Researcher: The target is a bacterial glutamine amidotransferase, with this sequence: MRTVTALRHVHFEDLGSLAAPLRARGATIRYVEAPVEDLAALDAEAPDLLIVLGGPIGAFDEALYPFLATELDVVRRRLASGRPILGICLGAQLMARALGAEVRALGVKEIGFAPLKLTAEGWRSPLASLDDTPVLHWHGDQFDIPAGATWLASTVIGRNQAFAAGRNALGLQFHLEAEAGRMERWLVGHAAELFQAGIDPRNLREQARQHGPHLTSVAQDVMNAWLDNLLP

The starting design is a 76-residue minibinder: RRARVYQLRFTLRTRRRLTQDEKDDLFDRMWDAIQDIIDASDDPNATFVVVVNYDRGDGDDDDVTYDFQITEIRRR

In silico complex, binder last:
């Protein structure tokens, strides 16, 4: 694996803990700032891995944010090529849309550190080591599991937390990449949302301190297992 | 705008990890309680934010706790 392109929507939703496994394999990482770069000129098939990161906008909001329509086309082309793609939060929702599934408001927002419940297929997937590992949740929308895709994980609040479309496409609703040491960027970046919701950022900071180091360790194991499982 | 806040805590004391069936039952019960709070709202335009925290007890007592703070944000 030589080249990784990561589509980023806000500065603080970057690769986080997932960057280290990629760099250890000799990968060169390029961030593309999806809202402002020319996505139509992007060669979706060129990188060895395409990663689509999260962001604080709806996956179905192209009327408000026209770049999303172009980004969805990039994701469709990548998926059609069969080359590796990982989607996180917004990125997973764009992958689900590209595969013909619906994305819609969940009806609630799910925020904080909590473990996943793995499905039977989740136990047989690279996600197996996430059992009982709290991951960061921060979403208000949910994707349907695409037709032909495999459902891997759920939570109490958001049933559809992960899917695989073959071995080369993985969509994660949750934030596998979250790091305790960088959590302050998330708290500041989402300050208005937290204030409106009556959420004390000190609570989330403490959760990140408590769970973040273990999540980083397990997340890197998951990333390595998924990268080892990719098909040429 | 006024917010209503609910606190739910589920604690399971066990000497071993939960089986898959035990996890299924626990998750169903937690969801039912959360959904009951949401369904009890008299504001059809309210939004809900659920902050979840997971705490595995220290030492040997093997407690597993899920804390949910549910904030109902009422619309005008």
């Amino acid at each position: 694996m030589r080249t990784v392109t990561a589509l980023r929507h806000v500065h603080f939703e970057d690769l986080g803990s997932l960057a280290a496994p990629l760099r250890a394999r000799g990968a060169t990482i390029r961030y593309v700032e999806a809202p402002v770069e020319d996505l139509a000129a992007l060669d979706a098939e060129a990188p060895d891995l395409l990663i689509v990161l999260g962001g604080p906008i709806g996956a179905f909001d192209e009327a408000l944010y026209p770049f999303l329509a172009t980004e969805l086309d990039v994701v469709r082309r990548r998926l059609a090529s069969g080359r590796p793609i990982l989607g996180i939060c917004l990125g997973a929702q764009l992958m689900a849309r590209a595969l013909g599934a619906e994305v819609r408001a969940l009806g609630v927002k799910e925020i904080g550190f909590a473990p996943l419940k793995l499905t039977a297929e989740g136990w047989r997937s690279p996600l197996a080591s996430l059992d009982d590992t709290p991951v960061l949740h921060w979403h208000g929308d949910q994707f349907d599991i695409p037709a032909g895709a495999t459902w891997l994980a759920s939570t109490v609040i958001g049933r559809n937390q992960a899917f695989a479309a073959g071995r080369n496409a993985l969509g994660l609703q949750f934030h596998l990449e979250a790091e305790a040491g960088r959590m302050e960027r998330w708290l500041v970046g989402h300050a208005a949302e937290l204030f409106q919701a009556g959420i004390d950022p000190r609570n989330l900071r403490e959760q990140a301190r408590q769970h973040g180091p273990h999540l980083t360790s397990v997340a890197q194991d998951v990333m390595n297992a998924w990268l080892d499982n990719l098909l040429p | 705008r006024r917010a209503r806040v609910y606190q739910l805590r589920f604690t399971l004391r066990t000497r071993r990890r939960l089986t898959q069936d035990e996890k299924d039952d626990l998750f169903d019960r937690m969801w039912d309680a959360i959904q009951d709070i949401i369904d009890a709202s008299d504001d059809p335009n309210a939004t809900f934010v659920v902050v979840v925290n997971y705490d595995r007890g220290d030492g040997d007592d093997d407690d597993v706790t899920y804390d949910f703070q549910i904030t109902e944000i009422r619309r005008r």

How does it sit?

Modeller: Every structure and binding effect here is a prediction, not an experimental finding. The binder's second strand, from Phe48 to Tyr54, forms backbone hydrogen bonds with target Lys109, Ile111 and Phe113, pairing with a strand and the loop after it. Beside it, the binder's first helix lays Phe27, Met30 and Trp31 against the target loop spanning Thr155 to Ile157. Salt bridges join binder Asp24 to target Lys117, and binder Arg17 and Lys23 to the target's Asp131–Asp132 patch.

Researcher: With that design as the reference, what does Asp24→Glu/Gln69→Glu do?

Modeller: Asp24 bridges to target Lys117, while Gln69, on the third strand, only grazes target Gly198. The pair is predicted to be severely damaging, and the variant has no reliable placement. Glutamate keeps the charge at 24 but reaches farther, which may spoil the bridge. The new charge at 69 could also be responsible.

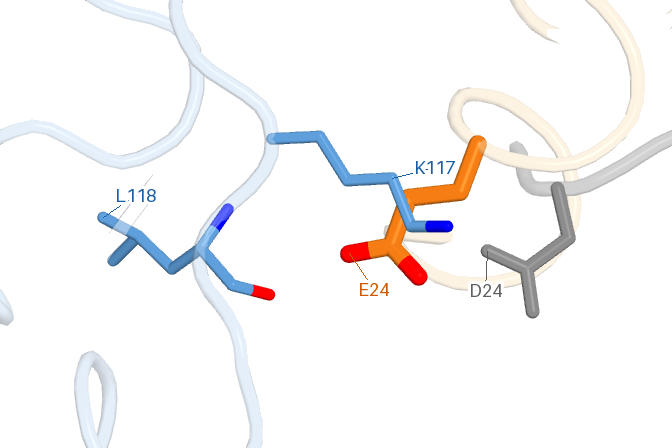
Asp24→Glu laid onto the reference pose near target Lys117 and Leu118, with the old side chain gray, the new one orange and target residues blue. Each close-up shows one of several predicted models, with close polar atoms joined by dashes; the text counts only contacts that most of the models share.

Researcher: What about Phe27→Leu/Phe68→Ile?

Modeller: Phe27 rests against target Lys117, Thr155 and Val156, and Phe68, on the third strand, brushes target Ile157. This variant is predicted to bind much worse. Leu27 keeps Lys117 and Val156 but loses Thr155, and Ile68 makes no lasting contact. The smaller side chains probably leave space that the rings filled, though either mutation could dominate.

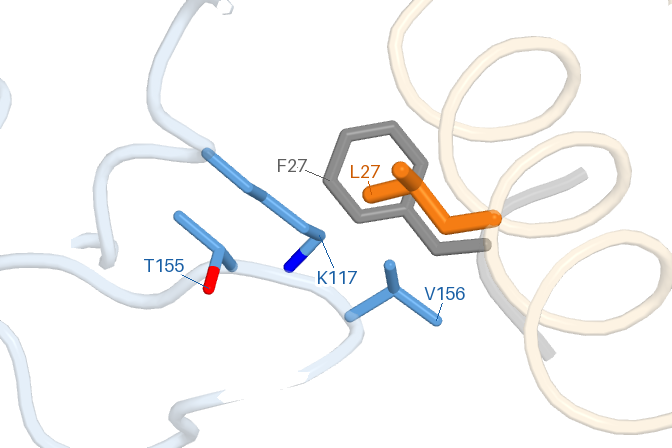
Phe27→Leu with target Lys117, Thr155 and Val156.

Researcher: And Asp24→Gln/Trp31→Leu, both on the first helix?

Modeller: Asp24 pairs with target Lys117, and Trp31 covers target Val156 and Ile157. The combination is computed to be highly unfavorable, with no dependable pose. Removing both a charge and a broad aromatic surface plausibly loosens the helix's hold, but their shares can't be separated.

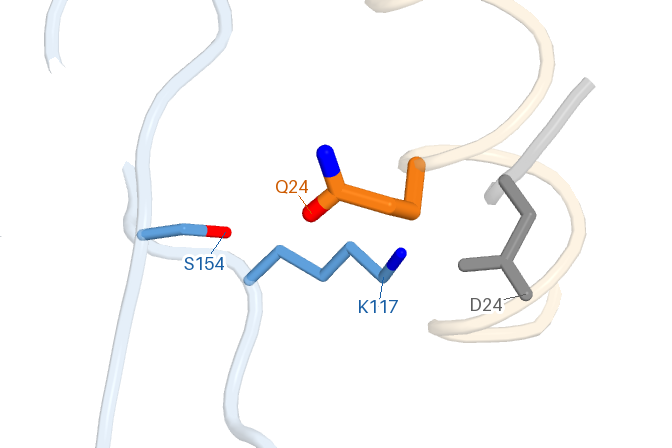
Asp24→Gln laid onto the reference pose near target Lys117 and Ser154.

Researcher: What happens with Asp24→Leu alone?

Modeller: This replaces the acidic partner of target Lys117 with a hydrocarbon, and is predicted to be very harmful. Leu24 still touches the lysine but cannot form a salt bridge. Binder Phe27 also loses Lys117 and Thr155, and binder Met30 loses Val156, suggesting that the aspartate helps position the whole helix.

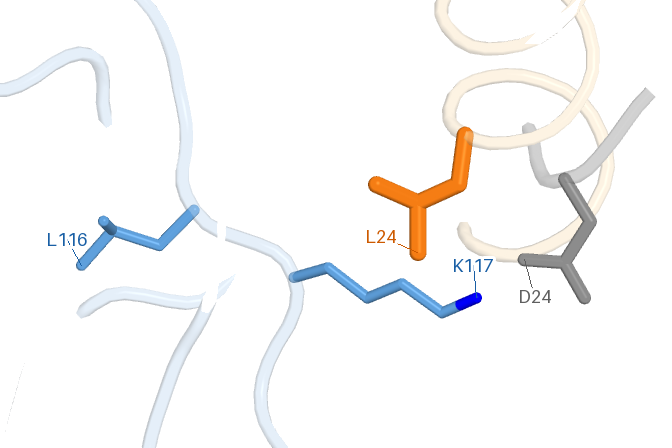
Asp24→Leu near target Leu116 and Lys117, with the old binder laid onto the new pose.

Researcher: How does Trp31→Phe fare?

Modeller: Trp31 lies on target Val156 and Ile157. The mutation is predicted to be advantageous, and this variant becomes the reference. Phe31 keeps Val156 and gives up Ile157, so added contact doesn't explain the gain. Perhaps the smaller ring fits more easily against this loop.

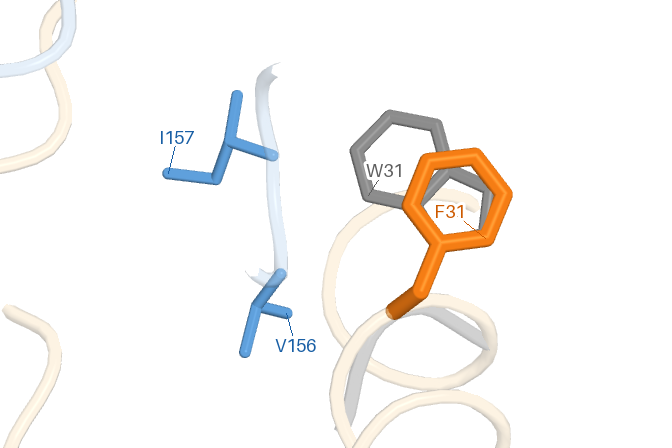
Trp31→Phe with target Val156 and Ile157.

Researcher: With Phe31 in place, what about Val5→Phe?

Modeller: Val5 sits on the first strand, without any persistent target contact. Phenylalanine there is predicted to be badly damaging, leaving the binder's position uncertain. The contacts offer no explanation, though a bulky ring might disturb the binder's own fold.

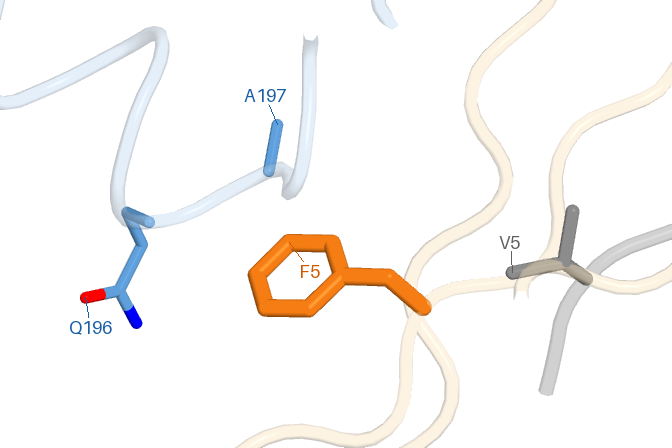
Val5→Phe laid onto the reference pose near target Gln196 and Ala197.

Researcher: And Val50→Ile, in the pairing strand?

Modeller: Val50 touches target Val108 and Ile157, while its backbone bonds to Lys109 and Ile111. The mutation is predicted to be tolerated, with no clear gain, so the reference stays. Ile50 preserves all of this, and binder Phe68 now meets Ile157. Both side chains branch at the beta carbon, a shape that suits strands and may explain the easy exchange.

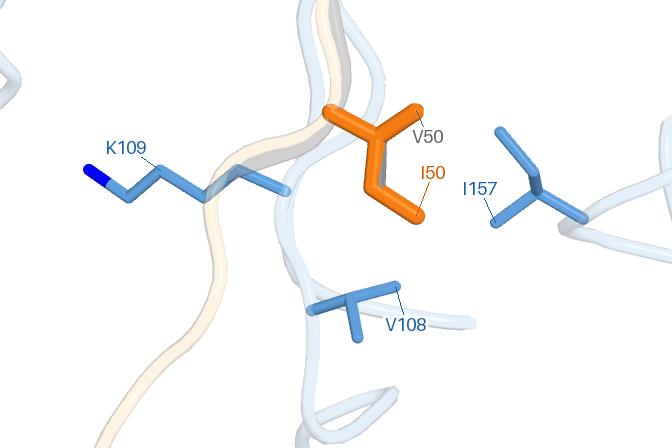
Val50→Ile with target Val108, Lys109 and Ile157.

Researcher: What does Asn53→Gln do?

Modeller: Asn53, farther along that strand, leans on Gln207 in a target helix. The variant is predicted to bind far worse, and no trustworthy pose emerges. The amide is retained, so the extra length is the likely problem, perhaps crowding the helix.

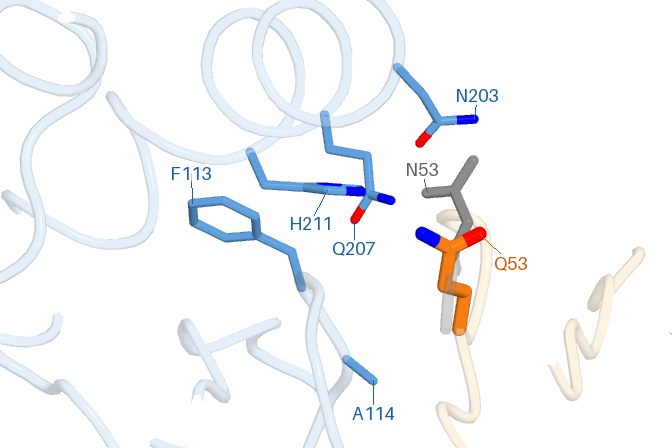
Asn53→Gln laid onto the reference pose near target Phe113, Ala114, Asn203, Gln207 and His211.

Researcher: What about Arg17→Asp/Val52→Thr?

Modeller: Arg17, in a loop, bridges to target Asp132. Val52 nestles against target Gly112 and Ala114, with backbone bonds to Ile111 and Gln207. Together the mutations are computed to be strongly unfavorable, and the binder finds no convincing position. Aspartate could be repelled by the acidic patch, while threonine puts a hydroxyl into a nonpolar contact. Either might suffice.

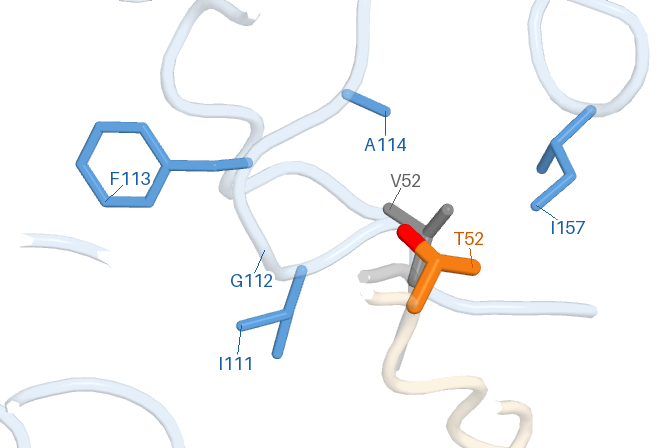
Val52→Thr with target Ile111, Gly112, Phe113, Ala114 and Ile157.

Researcher: And Phe68→Trp?

Modeller: In the current reference, Phe68 contacts target Val156. Enlarging it is predicted to be very harmful, with no reliably defined complex. The double ring may be too large for the space between the binder's own core and the target.

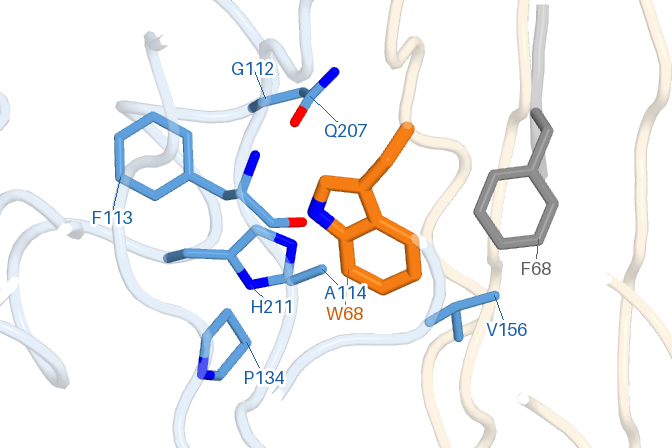
Phe68→Trp laid onto the reference pose near target Gly112, Phe113, Ala114, Pro134 and Val156.

Researcher: How about Ile38→Leu/Val50→Leu?

Modeller: Ile38, on the first helix, skims target Val108, and Val50 lies against Val108 and Ile157. The prediction is for much worse binding, without a credible pose. Leucine lacks the beta branch shared by valine and isoleucine, which may matter at 50, but the mutation at 38 could equally contribute.

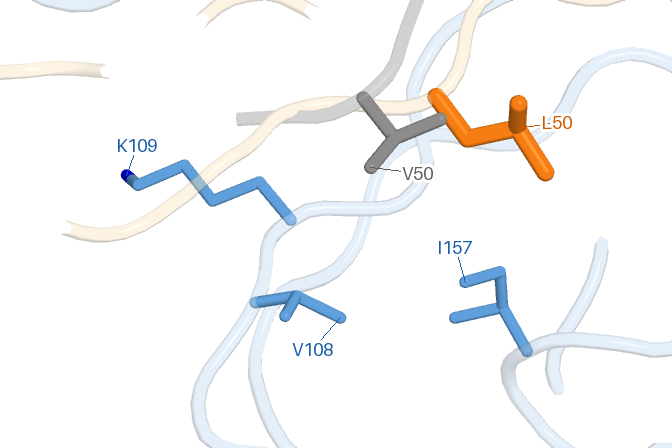
Val50→Leu with target Val108, Lys109 and Ile157.

Researcher: What comes of Phe48→Trp/Val51→Leu?

Modeller: Both lie in the pairing strand. Phe48 touches target Val108 and bonds through its backbone to Lys109, while Val51 contacts only Ile199. The pair is predicted to be helpful, making this the new reference.

Trp48 keeps those interactions and adds a backbone bond to target Gly107. Leu51 reaches target Ile111, Asn203 and Leu204 as well as Ile199. Binder Val49 gains Ile111, and binder Asn53 now hydrogen-bonds to Asn203 and Gln207, although binder Phe68 leaves Val156. Longer strand pairing and a better-filled, mostly hydrophobic pocket could both help, so neither mutation gets sole credit.

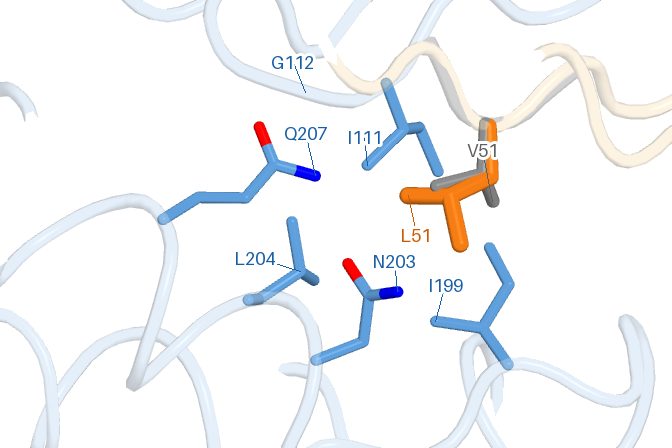
Val51→Leu with target Ile111, Gly112, Ile199, Asn203, Leu204 and Gln207.

Researcher: Carrying Phe31, Trp48 and Leu51, what does Asp24→Asn/Ile73→Ala do?

Modeller: Asp24 still bridges to target Lys117, and Ile73, on the third strand, rests on target Ala197. These mutations are predicted to be heavily damaging. Asn24 touches the lysine without the charge pairing, and Ala73 merely grazes target Gln196. Binder Asp28 takes over the bridge and Phe31 gains target Ile157, but binder Phe27 loses Thr155, Met30 loses Val156, and Arg17 no longer lies against Asp132. The resemblance to Leu24 suggests a shifted helix, though trimming Ile73 may add to the cost.

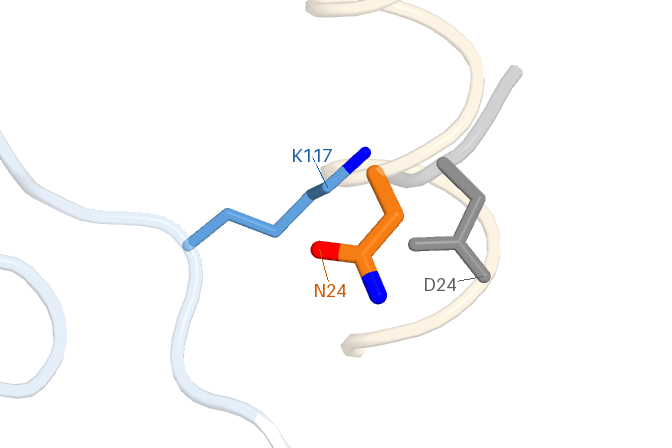
Asp24→Asn with target Lys117.

Researcher: And Asp55→Gln?

Modeller: Asp55, at the far end of the pairing strand, hydrogen-bonds to target Gln210. The mutation is predicted to be harmless but no improvement, and the reference stands. Gln55 keeps that bond, so a negative charge seems unnecessary here. Binder Asn53 loses its hydrogen bonds and binder Val49 loses target Ile111, at little apparent cost.

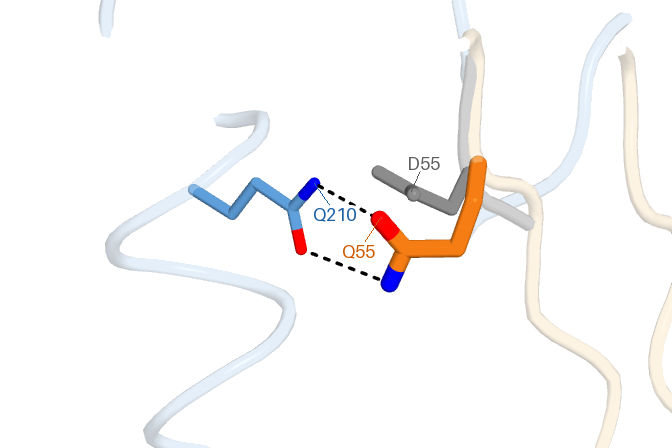
Asp55→Gln with target Gln210.

Researcher: What about Asp39→Asn/Asn53→Ser?

Modeller: Asp39, on the first helix, has no regular target partner. Asn53 lies against target Gln207 and hydrogen-bonds to it and Asn203. The variant is predicted to bind about as well as the reference, which is kept. Asn39 stays clear of the target, and Ser53 touches Gln207 without those bonds. Binder Arg17 and Val49 also loosen from target Asp132 and Ile111, respectively. Given the glutamine result, compactness at 53 may matter more than hydrogen bonding.

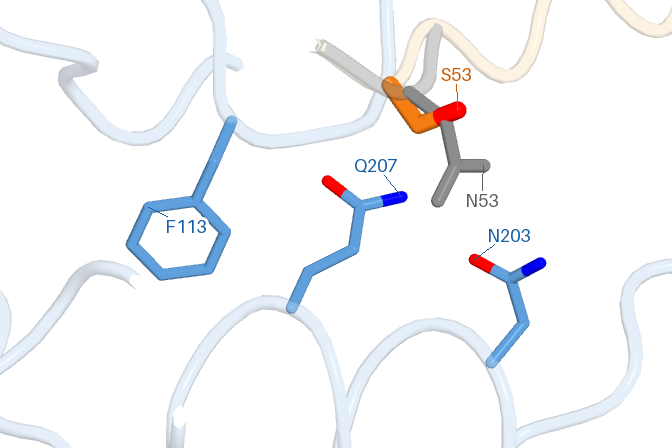
Asn53→Ser with target Phe113, Asn203 and Gln207.

Researcher: How does Val50→Ile behave with Trp48 and Leu51 nearby?

Modeller: Val50 still meets target Val108 and Ile157, with backbone bonds to Lys109 and Ile111. The mutation is again computed to be neutral and is not adopted. Ile50 retains these interactions, while binder Arg17 stops resting against target Asp132. The extra methyl group apparently fits without adding anything useful.

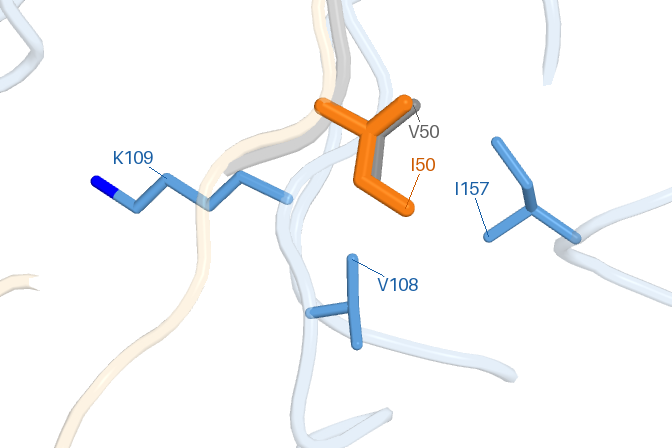
Val50→Ile with target Val108, Lys109 and Ile157.

Researcher: Which design comes out best overall?

Modeller: The one carrying Trp31→Phe/Phe48→Trp/Val51→Leu. It is predicted to bind better than the start, with a confidently modelled interface. Its sequence is: RRARVYQLRFTLRTRRRLTQDEKDDLFDRMFDAIQDIIDASDDPNATWVVLVNYDRGDGDDDDVTYDFQITEIRRR

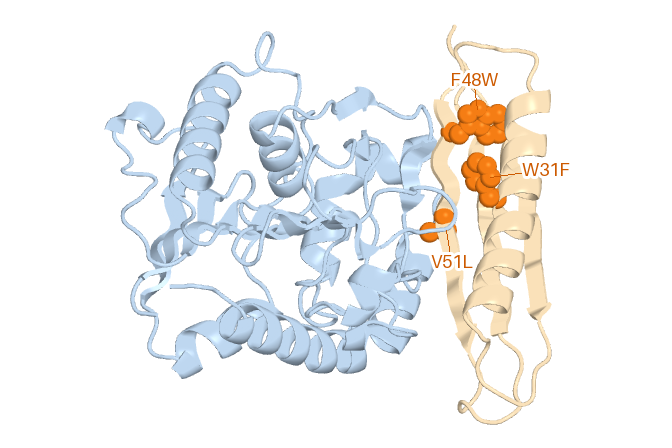
The whole final complex, with the target pale blue, the binder pale orange and side chains that differ from the start as orange spheres.

Researcher: So what does this target want from a binder?

Modeller: The predictions favor a strand paired with target Gly107 to Ile111, with hydrophobic side chains on both faces. They favor Trp48 together with Leu51, which fills the pocket by target Ile199 and Leu204. Valine or isoleucine suits binder position 50, with valine retained at 52. Position 53 appears to need a compact residue, and 55 accepts aspartate or glutamine facing target Gln210.

On the binder's helix, they favor phenylalanine at 27 and 31 against the loop around target Val156, and aspartate at 24 opposite target Lys117. Every variant replacing that aspartate is predicted to bind far worse, though only leucine isolates the position. Binder Arg17 and Lys23 complement the target's acidic patch.

The clearest things to avoid are leucine at 24 and extra bulk at 5, 53 or 68. Shrinking Phe27 or Ile73, reversing the charge at 17, and placing leucine at 50 or threonine at 52 are also suspect, but that evidence comes only from paired mutations.